Minibinder replacements against a pancrustacean CRAL-TRIO domain-containing protein

The surface that this binder covers is a patch of helices, strands and loops on a CRAL-TRIO domain-containing protein from Pancrustacea, where aromatic and aliphatic side chains lie alongside several lysines. The binder is a 63-residue minibinder that meets it with two helices. All structures and effects on binding described here are computed, not measured.

The target sequence, possibly one domain of the protein: MKKARYERLLRRAKTEDLTEVSGIGCLYQSGVDRLGRPVVVFVGKWFPFNKINLDKALLYLIMLLDPIVKGDYVIAYFHTLTSNSNYPSFSWLKDVYNVLPYKYKKNLKAFYIMMTWWFTTFMAPAIKQKVHSLPGVEYLYTVMSPDQLEIPAFITEYDMTINGIRYFQPGAPT

The starting binder: PPSSGFLSLYQALLLLLLIVYDALAREGGAAARAEAREVKRFIKEVKREKRREERRVRRRRRR

In silico complex, binder last:
């Protein structure tokens, strides 16, 4: 039953015009990592959750990822400078979680998350601790060549502002 | 010891759900609190599925 629904969604994705989603540029494959695994990038700031056709967003996600998830793959999610208008609703997240076949879970080998420090200022302490332990963008360069990683300039500029300040301060932050 | 910057799918999903939960808790109001309770319940379901998946992986590694 779940597999049948997924296959119907995949067939629709191949026949519908999804350019209103693909043209945003918030979800795409950015080459491969140093192990040859496809890297999927999601730019949270650019996802217009409250204004986009969410059915088409799911169809585009499936169309892009279906051929990729047949083998090992990696996701890089950039939460940098996202706001309330960019947050996916819980109901949509749950629908995505429930509709995707097991190969999406099985073959995901790494998930990178980039967060803004401003967002973490208001989080519960346990969440803050996890987010603060996440590396900056420079860790992506250790797992993929810089010429393979295509991310918007605002992300690297923001990361340099935050991490550059910390690297120059005496007595490294804890 | 985990490698820097990488999470399993379940770790990433749980982190994102906690972020959503925290945002709802800060918003306040009856509707936001109701949705936050549903998110917390779903977090528990994801944790149970993660444990089931870990058992499946261990069984496949054994002959």
């Amino acid at each position: 039953m779940k597999k049948a629904r997924y296959e119907r969604l995949l067939r629709r994705a191949k026949t519908e015009d999804l350019t209103e989603v693909s043209g945003i540029g918030c979800l795409y494959q950015s080459g491969v990592d140093r192990l040859g695994r496809p890297v999927v990038v999601f730019v949270g700031k650019w996802f217009p959750f409250n204004k986009i056709n969410l059915d088409k967003a799911l169809l585009y996600l499936i169309m892009l990822l279906d051929p990729i998830v047949k083998g090992d793959y990696v996701i890089a999610y950039f939460h940098t400078l996202t706001s309330n208008s960019n947050y996916p609703s819980f109901s949509w997240l749950k629908d995505v979680y429930n509709v995707l076949p097991y190969k999406y879970k099985k073959n995901l080998k790494a998930f990178y998350i980039m967060m803004t420090w401003w967002f973490t200022t208001f989080m519960a302490p346990a969440i803050k601790q996890k987010v603060h332990s996440l590396p900056g963008v420079e860790y992506l360069y250790t797992v993929m060549s810089p010429d393979q990683l295509e991310i918007p300039a605002f992300i690297t500029e923001y990361d340099m502002t935050i991490n550059g300040i910390r690297y120059f301060q005496p007595g490294a932050p804890t | 010891p985990p490698s820097s910057g990488f999470l399993s799918l379940y770790q990433a999903l749980l982190l994102l759900l906690l972020i959503v939960y925290d945002a709802l808790a800060r918003e306040g109001g009856a509707a936001a609190r109701a949705e936050a309770r549903e998110v917390k319940r779903f977090i528990k379901e994801v944790k149970r599925e993660k444990r089931r998946e870990e058992r499946r992986v261990r069984r496949r590694r054994r002959r």

Each mutant is made from the baseline, the best design so far, and is compared with it. Replacements are always on the binder.

The first mutant carries p.Ser4Asn and p.Phe6Tyr in helix 1, where Ser4 grazes target Tyr139 and Phe6 rests on target Ala110. The bottom line is that predicted binding is about the same, and the starting design remains the baseline. The mutant's placement on the target is uncertain, so its contacts offer no explanation.

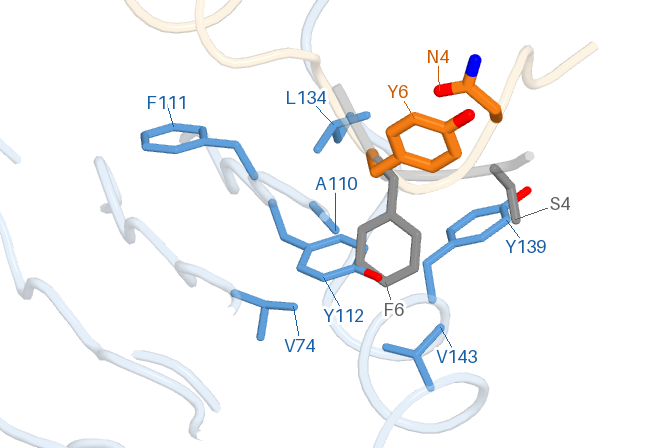
Binder p.Phe6Tyr and p.Ser4Asn near target Ala110, Tyr112 and Tyr139, with old side chains in gray, new ones in orange and target residues in blue. Dashes in these pictures mark polar contacts in a single prediction; the text goes by what most predictions agree on, which may be fewer bonds.

Helix 1 next takes p.Leu7Ser, p.Leu9Arg and p.Arg26His. Leu7 touches target Ile113 and shares a backbone hydrogen bond with Phe111, Leu9 lies against target Lys105 and Leu108, and Arg26 leans on target Phe122 and hydrogen-bonds to its backbone. Carrying all three, the binder is expected to attach less firmly. No reliable pose emerges. Exchanging two leucines for polar residues may cost hydrophobic contact, but the replacements cannot be judged separately here.

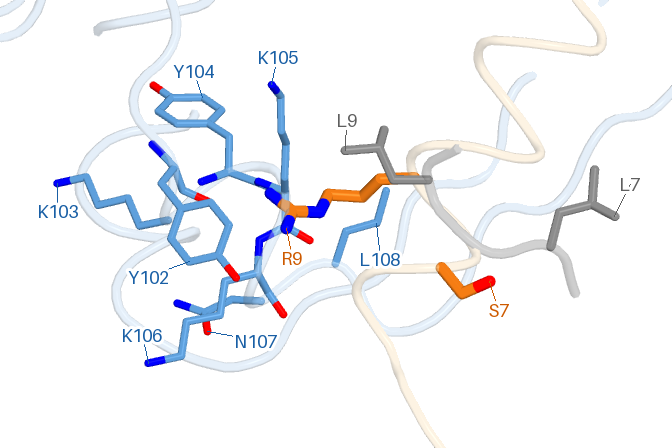
Binder p.Leu9Arg and p.Leu7Ser, overlaid on the baseline pose, near target Tyr104, Lys105 and Leu108.

On its own, p.Arg26Met replaces the arginine that meets target Phe122. It yields a binder predicted to grip less firmly than the baseline. Its position on the target is unresolved, but a methionine side chain cannot donate arginine's hydrogen bond, which plausibly matters in this baseline.

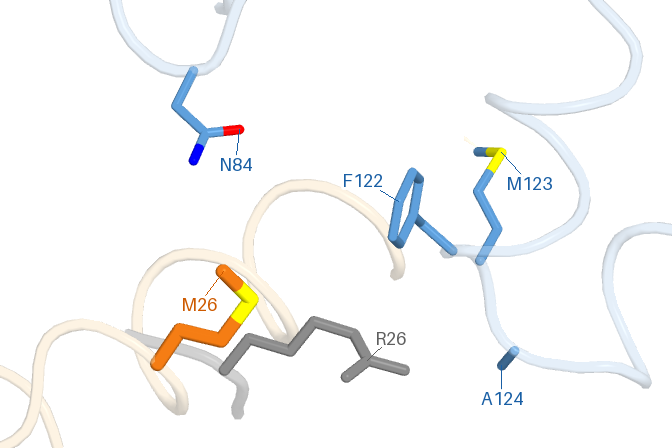
Binder p.Arg26Met beside target Asn84, Phe122, Met123 and Ala124.

Another single replacement, p.Leu9Asn, changes the leucine against target Lys105 and Leu108. It appears detrimental to predicted binding. There is no dependable structure to inspect, though a short polar amide probably suits the target's leucine and the hydrocarbon stem of its lysine poorly.

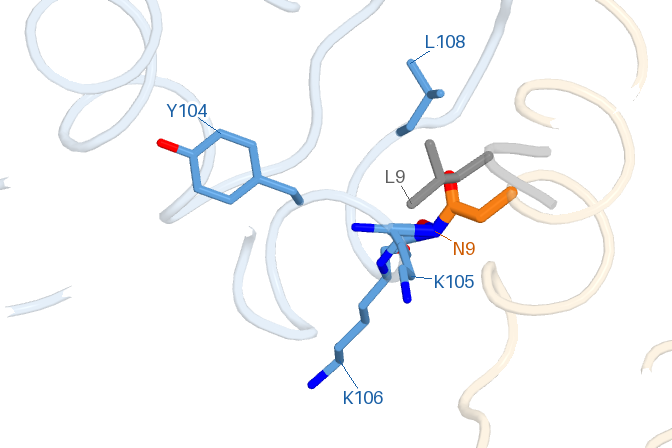
Binder p.Leu9Asn beside target Tyr104, Lys105 and Leu108.

The binder is then altered by p.Leu13Met, at a helix 1 leucine that rests on target Tyr97. Its modelled grip is thereby tightened, and this mutant becomes the baseline. Met13 meets the same tyrosine, and its flexible, sulfur-containing chain may fit the ring better. Elsewhere, binder Ile19, Asp22 and Arg26 lose their packing against target Met115, Met123 and Phe122 respectively, so contacts alone do not explain the gain.

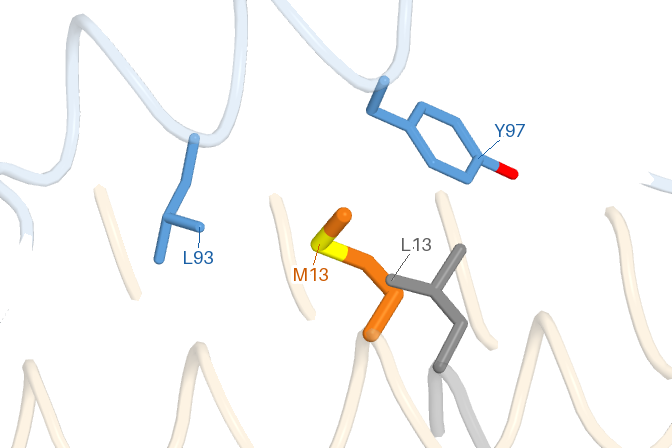
Binder p.Leu13Met beside target Leu93 and Tyr97.

The next mutant combines p.Ala12Arg in helix 1 with p.Glu38Leu and p.Arg56Asn in helix 2. Ala12 sits against target Phe111, while Glu38 and Arg56 only brush target Phe90 and Tyr102 respectively. Predicted binding is sharply down against the baseline, and the binder cannot be placed with confidence. A long, charged arginine may not fit where alanine meets the ring, although the other replacements could contribute.

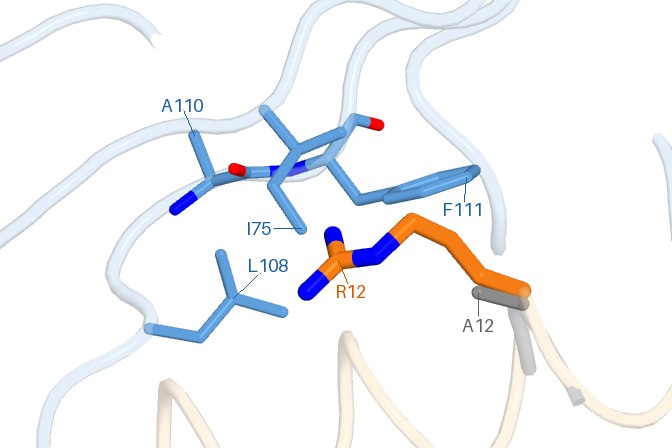
Binder p.Ala12Arg, overlaid on the baseline pose, near target Ile75, Leu108 and Phe111.

In helix 2, p.Phe42Leu replaces a ring that spans Phe90, Lys94 and Tyr97 on a target helix. The result is much poorer predicted binding. The new contacts are uncertain, but leucine is also hydrophobic, which suggests that the site needs the reach and flat face of an aromatic ring.

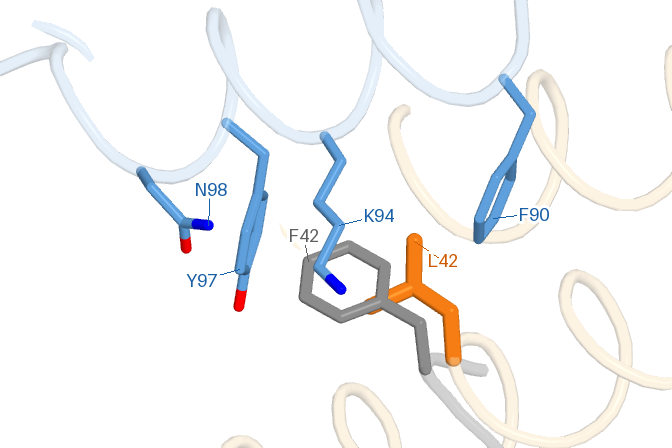
Binder p.Phe42Leu beside target Phe90, Lys94, Tyr97 and Asn98.

Three helix 1 replacements come together in p.Tyr10Ala, p.Ala12Met and p.Leu16Val. Tyr10 touches target Tyr97, Ala12 target Phe111, and Leu16 target Tyr77 and Leu93. With these, the binder is expected to attach far less firmly, and it finds no convincing pose. Shortening two side chains while enlarging a third may spoil the fit of this helix face, with no one replacement clearly responsible.

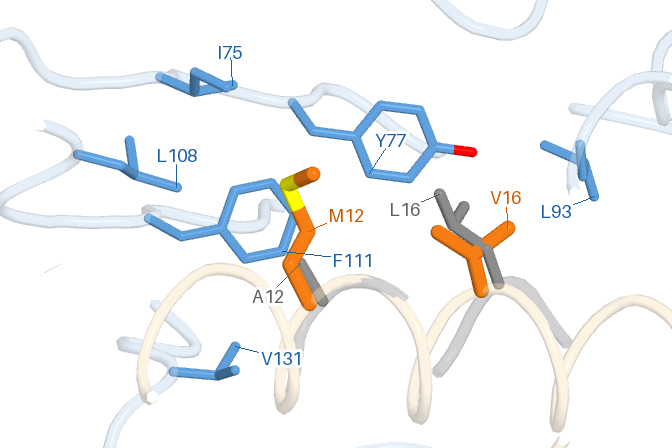
Binder p.Ala12Met and p.Leu16Val near target Tyr77, Leu93 and Phe111.

The replacement p.Glu49Thr changes a helix 2 glutamate that both lies against target Tyr97 and hydrogen-bonds to it. It yields a binder predicted to grip far less firmly than the baseline. The geometry is unresolved, but threonine is short, uncharged and less suited to a helix, and it probably cannot stand in for the carboxylate.

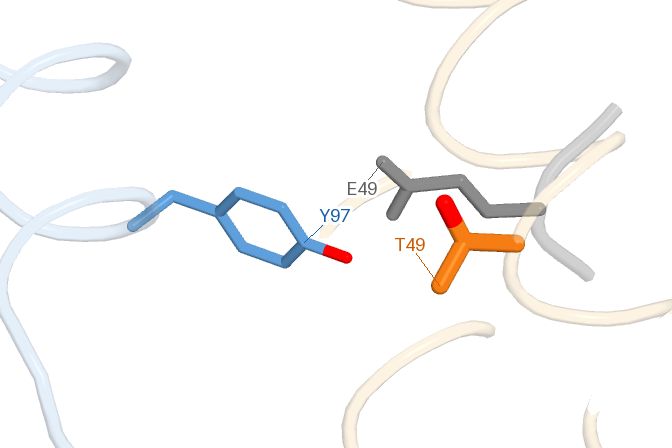
Binder p.Glu49Thr beside target Tyr97.

Back in helix 1, p.Leu9Phe replaces a leucine that in this baseline touches target Tyr104, Lys105 and Leu108. It appears beneficial to predicted binding and is carried forward. Phe9 keeps target Lys105 and Leu108 and reaches Tyr97 in place of Tyr104. Binder Ser8 gains contact with target Leu108, while binder Glu49 stops packing against Tyr97. Given the asparagine result, a larger nonpolar surface likely fills this site better.

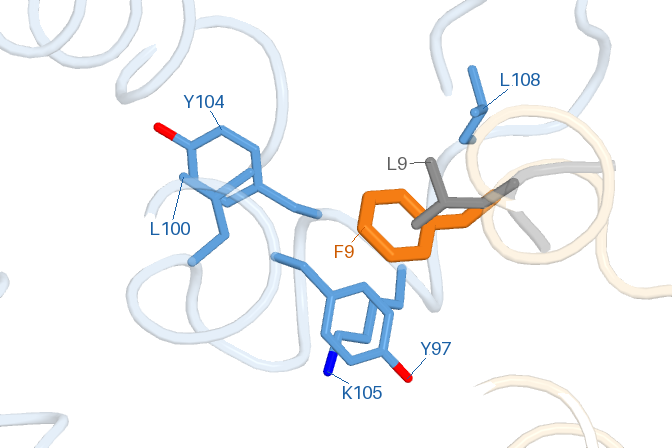
Binder p.Leu9Phe among target Tyr97, Leu100, Tyr104, Lys105 and Leu108.

Helix 2 is altered by p.Glu35Arg, p.Glu38Leu and p.Glu49Phe. Glu35 and Glu38 lie against target Phe90, and Glu49 has a hydrogen bond to target Tyr97 and a salt bridge with Lys105. The modelled grip is greatly loosened, leaving no trustworthy pose. Phenylalanine can make neither polar interaction, which fits the threonine result at position 49, but the other replacements may share the blame.

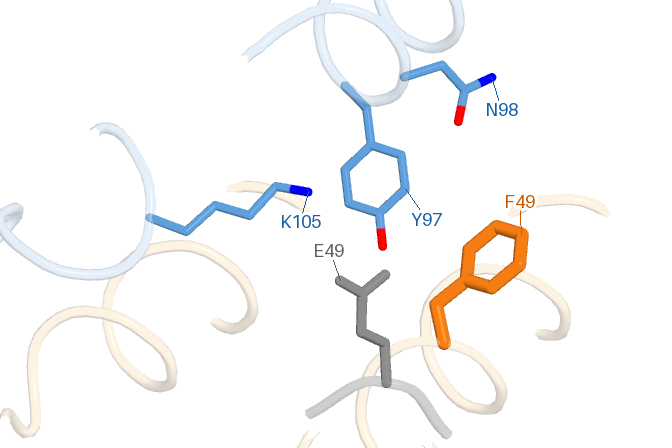
Binder p.Glu49Phe beside target Tyr97, Asn98 and Lys105.

Another helix 2 mutant carries p.Glu35Lys, p.Val39Ile and p.Glu53Arg. Glu35 and Val39 touch target Phe90, while Glu53 rests on target Tyr102 and hydrogen-bonds to it. Predicted binding falls far below the baseline. Lys35 only skims Phe90, Ile39 still meets it, and Arg53 touches Tyr102 without the hydrogen bond. The binder shifts, bringing its Phe6 onto target Ala110 and Tyr112 and its Leu7 onto Phe111, while its Ser8 leaves Leu108. The lost bond, or two charge reversals facing a lysine-bearing surface, could account for the drop.

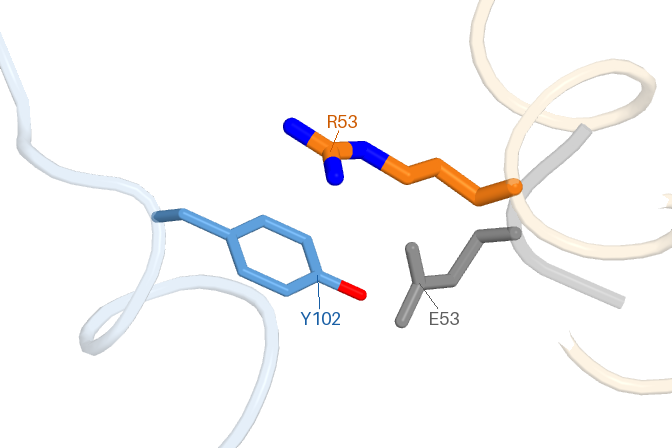
Binder p.Glu53Arg beside target Tyr102.

With p.Phe42Tyr, a hydroxyl is added to the ring lying across target Phe90, Lys94 and Tyr97. The net effect is poorer predicted binding. Tyr42 keeps the first two contacts and hydrogen-bonds to target Asn98, but leaves Tyr97. Binder Met13 gains target Leu93, while binder Ser8 and Glu38 lose Leu108 and Phe90 respectively. The hydroxyl may draw the ring away from packing that is worth more than the new bond.

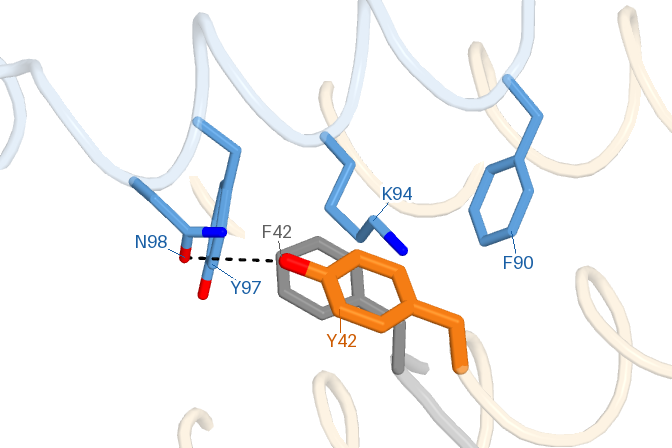
Binder p.Phe42Tyr beside target Phe90, Lys94, Tyr97 and Asn98.

The pair p.Phe9Tyr and p.Met13Asn changes two helix 1 residues that touch target Tyr97, with Phe9 also meeting target Lys105 and Leu108. Carrying both, the binder is expected to attach less firmly. Those contacts all persist and Tyr9 adds target Tyr104, so they do not explain the decline. Burying more polar groups may carry a cost at either position.

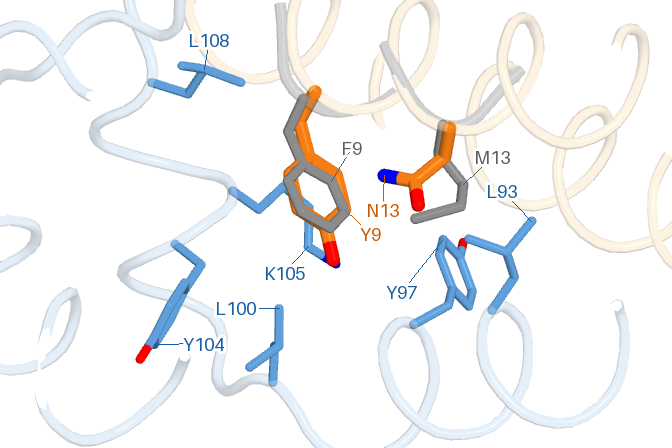
Binder p.Phe9Tyr and p.Met13Asn near target Tyr97, Tyr104, Lys105 and Leu108.

The next mutant joins p.Gln11Asn and p.Leu15Phe in helix 1 with p.Glu49Asp in helix 2. Gln11 has no consistent partner, Leu15 touches target Val131, and Glu49 bonds to target Tyr97 and Lys105. This yields a binder predicted to grip more firmly, and it becomes the baseline. Asn11 lies against target Lys130 and hydrogen-bonds to its backbone. Phe15 reaches target Tyr77, Phe111, Ile113, Met115 and Met123, as binder Leu16 leaves Tyr77. Asp49 keeps the Tyr97 hydrogen bond without the salt bridge. The ring filling a hydrophobic patch is a plausible cause, though no mutant isolates it.

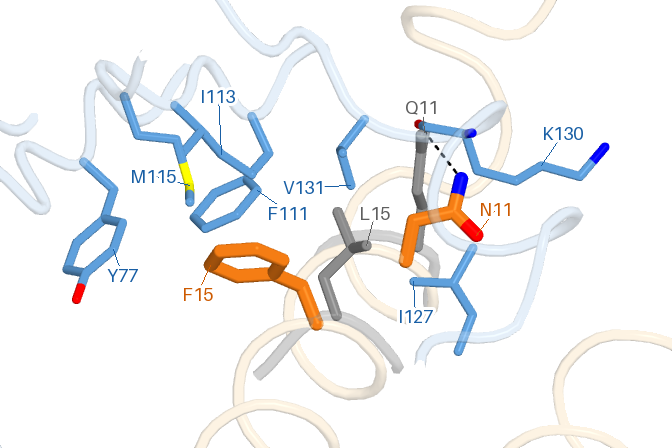
Binder p.Leu15Phe and p.Gln11Asn near target Tyr77, Phe111, Ile113, Met115 and Lys130.

In helix 1, p.Phe6Asp and p.Ile19Trp replace a phenylalanine that grazes target Lys109 and an isoleucine against target His79 and Tyr87. The pair appears beneficial to predicted binding and is carried forward. Asp6 forms a salt bridge with Lys109, and Trp19 spreads over target loop residues His79, Thr82, Asn86, Tyr87 and Pro88. Binder Val20 now touches Tyr87 and Pro88 and binder Glu27 hydrogen-bonds to Tyr87, while binder Phe15 loses target Phe111. The charge pairing, the broad indole ring or both may supply the gain.

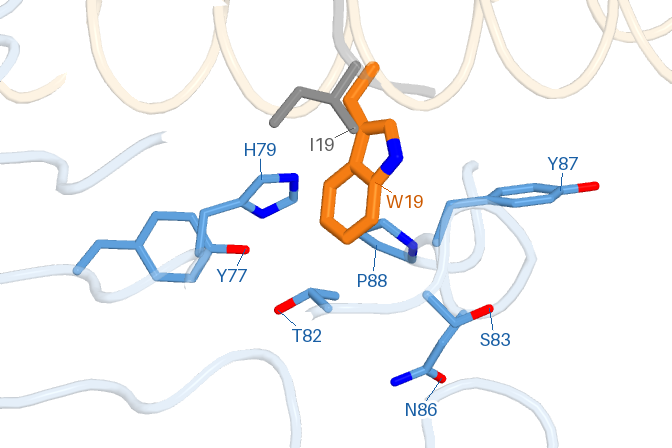
Binder p.Ile19Trp among target His79, Thr82, Asn86, Tyr87 and Pro88.

The binder is next altered by p.Arg26Glu, at an arginine that by now only brushes target Asn84. Its modelled grip stays about as it was, and the baseline is retained. Glu26 makes the same glancing contact. Unlike in the starting design, position 26 has no bond to target Phe122 to lose, which probably explains why even a charge reversal is tolerated.

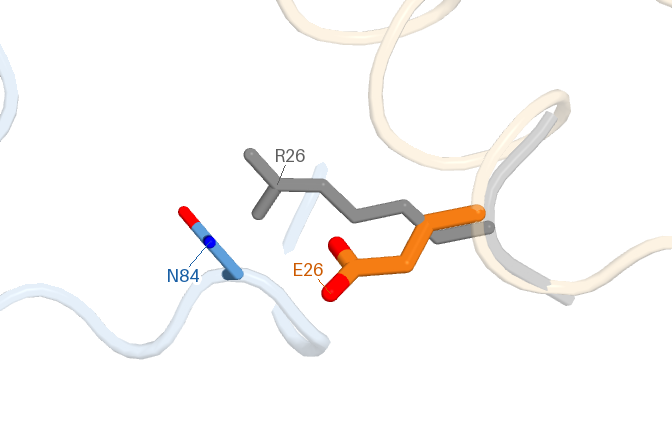
Binder p.Arg26Glu beside target Asn84.

The replacements p.Leu24Ile and p.Val46Gly change a helix 1 leucine that skims target Tyr87 and a helix 2 valine that rests on target Tyr97. Predicted binding is steeply down against the baseline, with no reliable placement. Glycine removes the side chain facing Tyr97 and tends to destabilize helices, making it the likelier cause, though it is not tested alone.

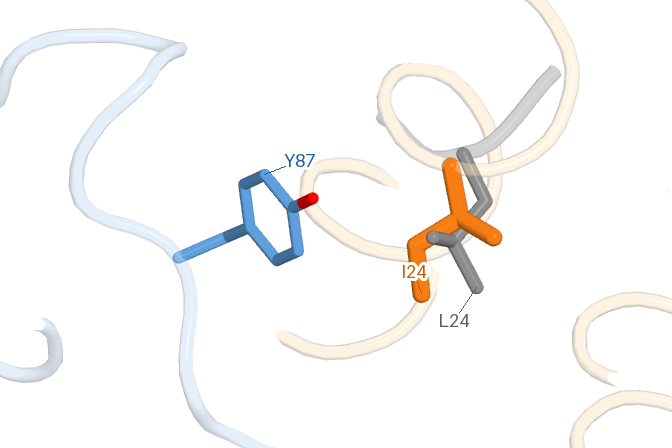
Binder p.Leu24Ile, overlaid on the baseline pose, beside target Tyr87.

The best design overall carries p.Phe6Asp, p.Leu9Phe, p.Gln11Asn, p.Leu13Met, p.Leu15Phe, p.Ile19Trp and p.Glu49Asp. It is predicted to bind far better than the starting design, and its interface is modelled with confidence.

Its sequence: PPSSGDLSFYNAMLFLLLWVYDALAREGGAAARAEAREVKRFIKEVKRDKRREERRVRRRRRR

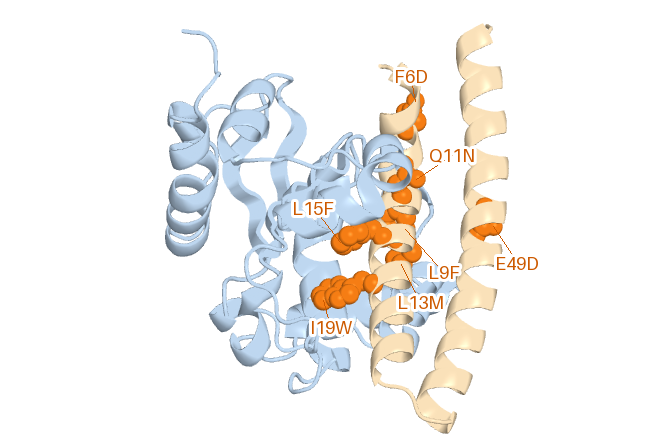
The whole final complex, with the target in pale blue, the binder in pale orange and side chains that differ from the start as orange spheres.

The predictions favor a binder that surrounds target Tyr97 and Phe90. Binder Phe9, Tyr10, Met13 and Val46 gather on Tyr97, binder Leu17, Glu35, Glu38 and Val39 cover Phe90, and binder Phe42 bridges the two. Single replacements give the clearest preferences: phenylalanine over leucine or asparagine at 9, methionine over leucine at 13, and phenylalanine over leucine or tyrosine at 42. Position 49 appears to want a carboxylate, either glutamate or aspartate, that hydrogen-bonds to target Tyr97.

With less certainty, because the replacements come in groups, the predictions favor phenylalanine at 15 against target Tyr77, Ile113, Met115 and Phe119, tryptophan at 19 against the target loop around Tyr87, and acids at 6 and 53 facing target Lys109 and Tyr102. Position 26 seems to matter little once it has left target Phe122. They argue against bulky residues at 12, more polar ones at 9 and 13, trimming the side chains at 10, 16 and 46, and turning the interface acids of helix 2 into basic residues.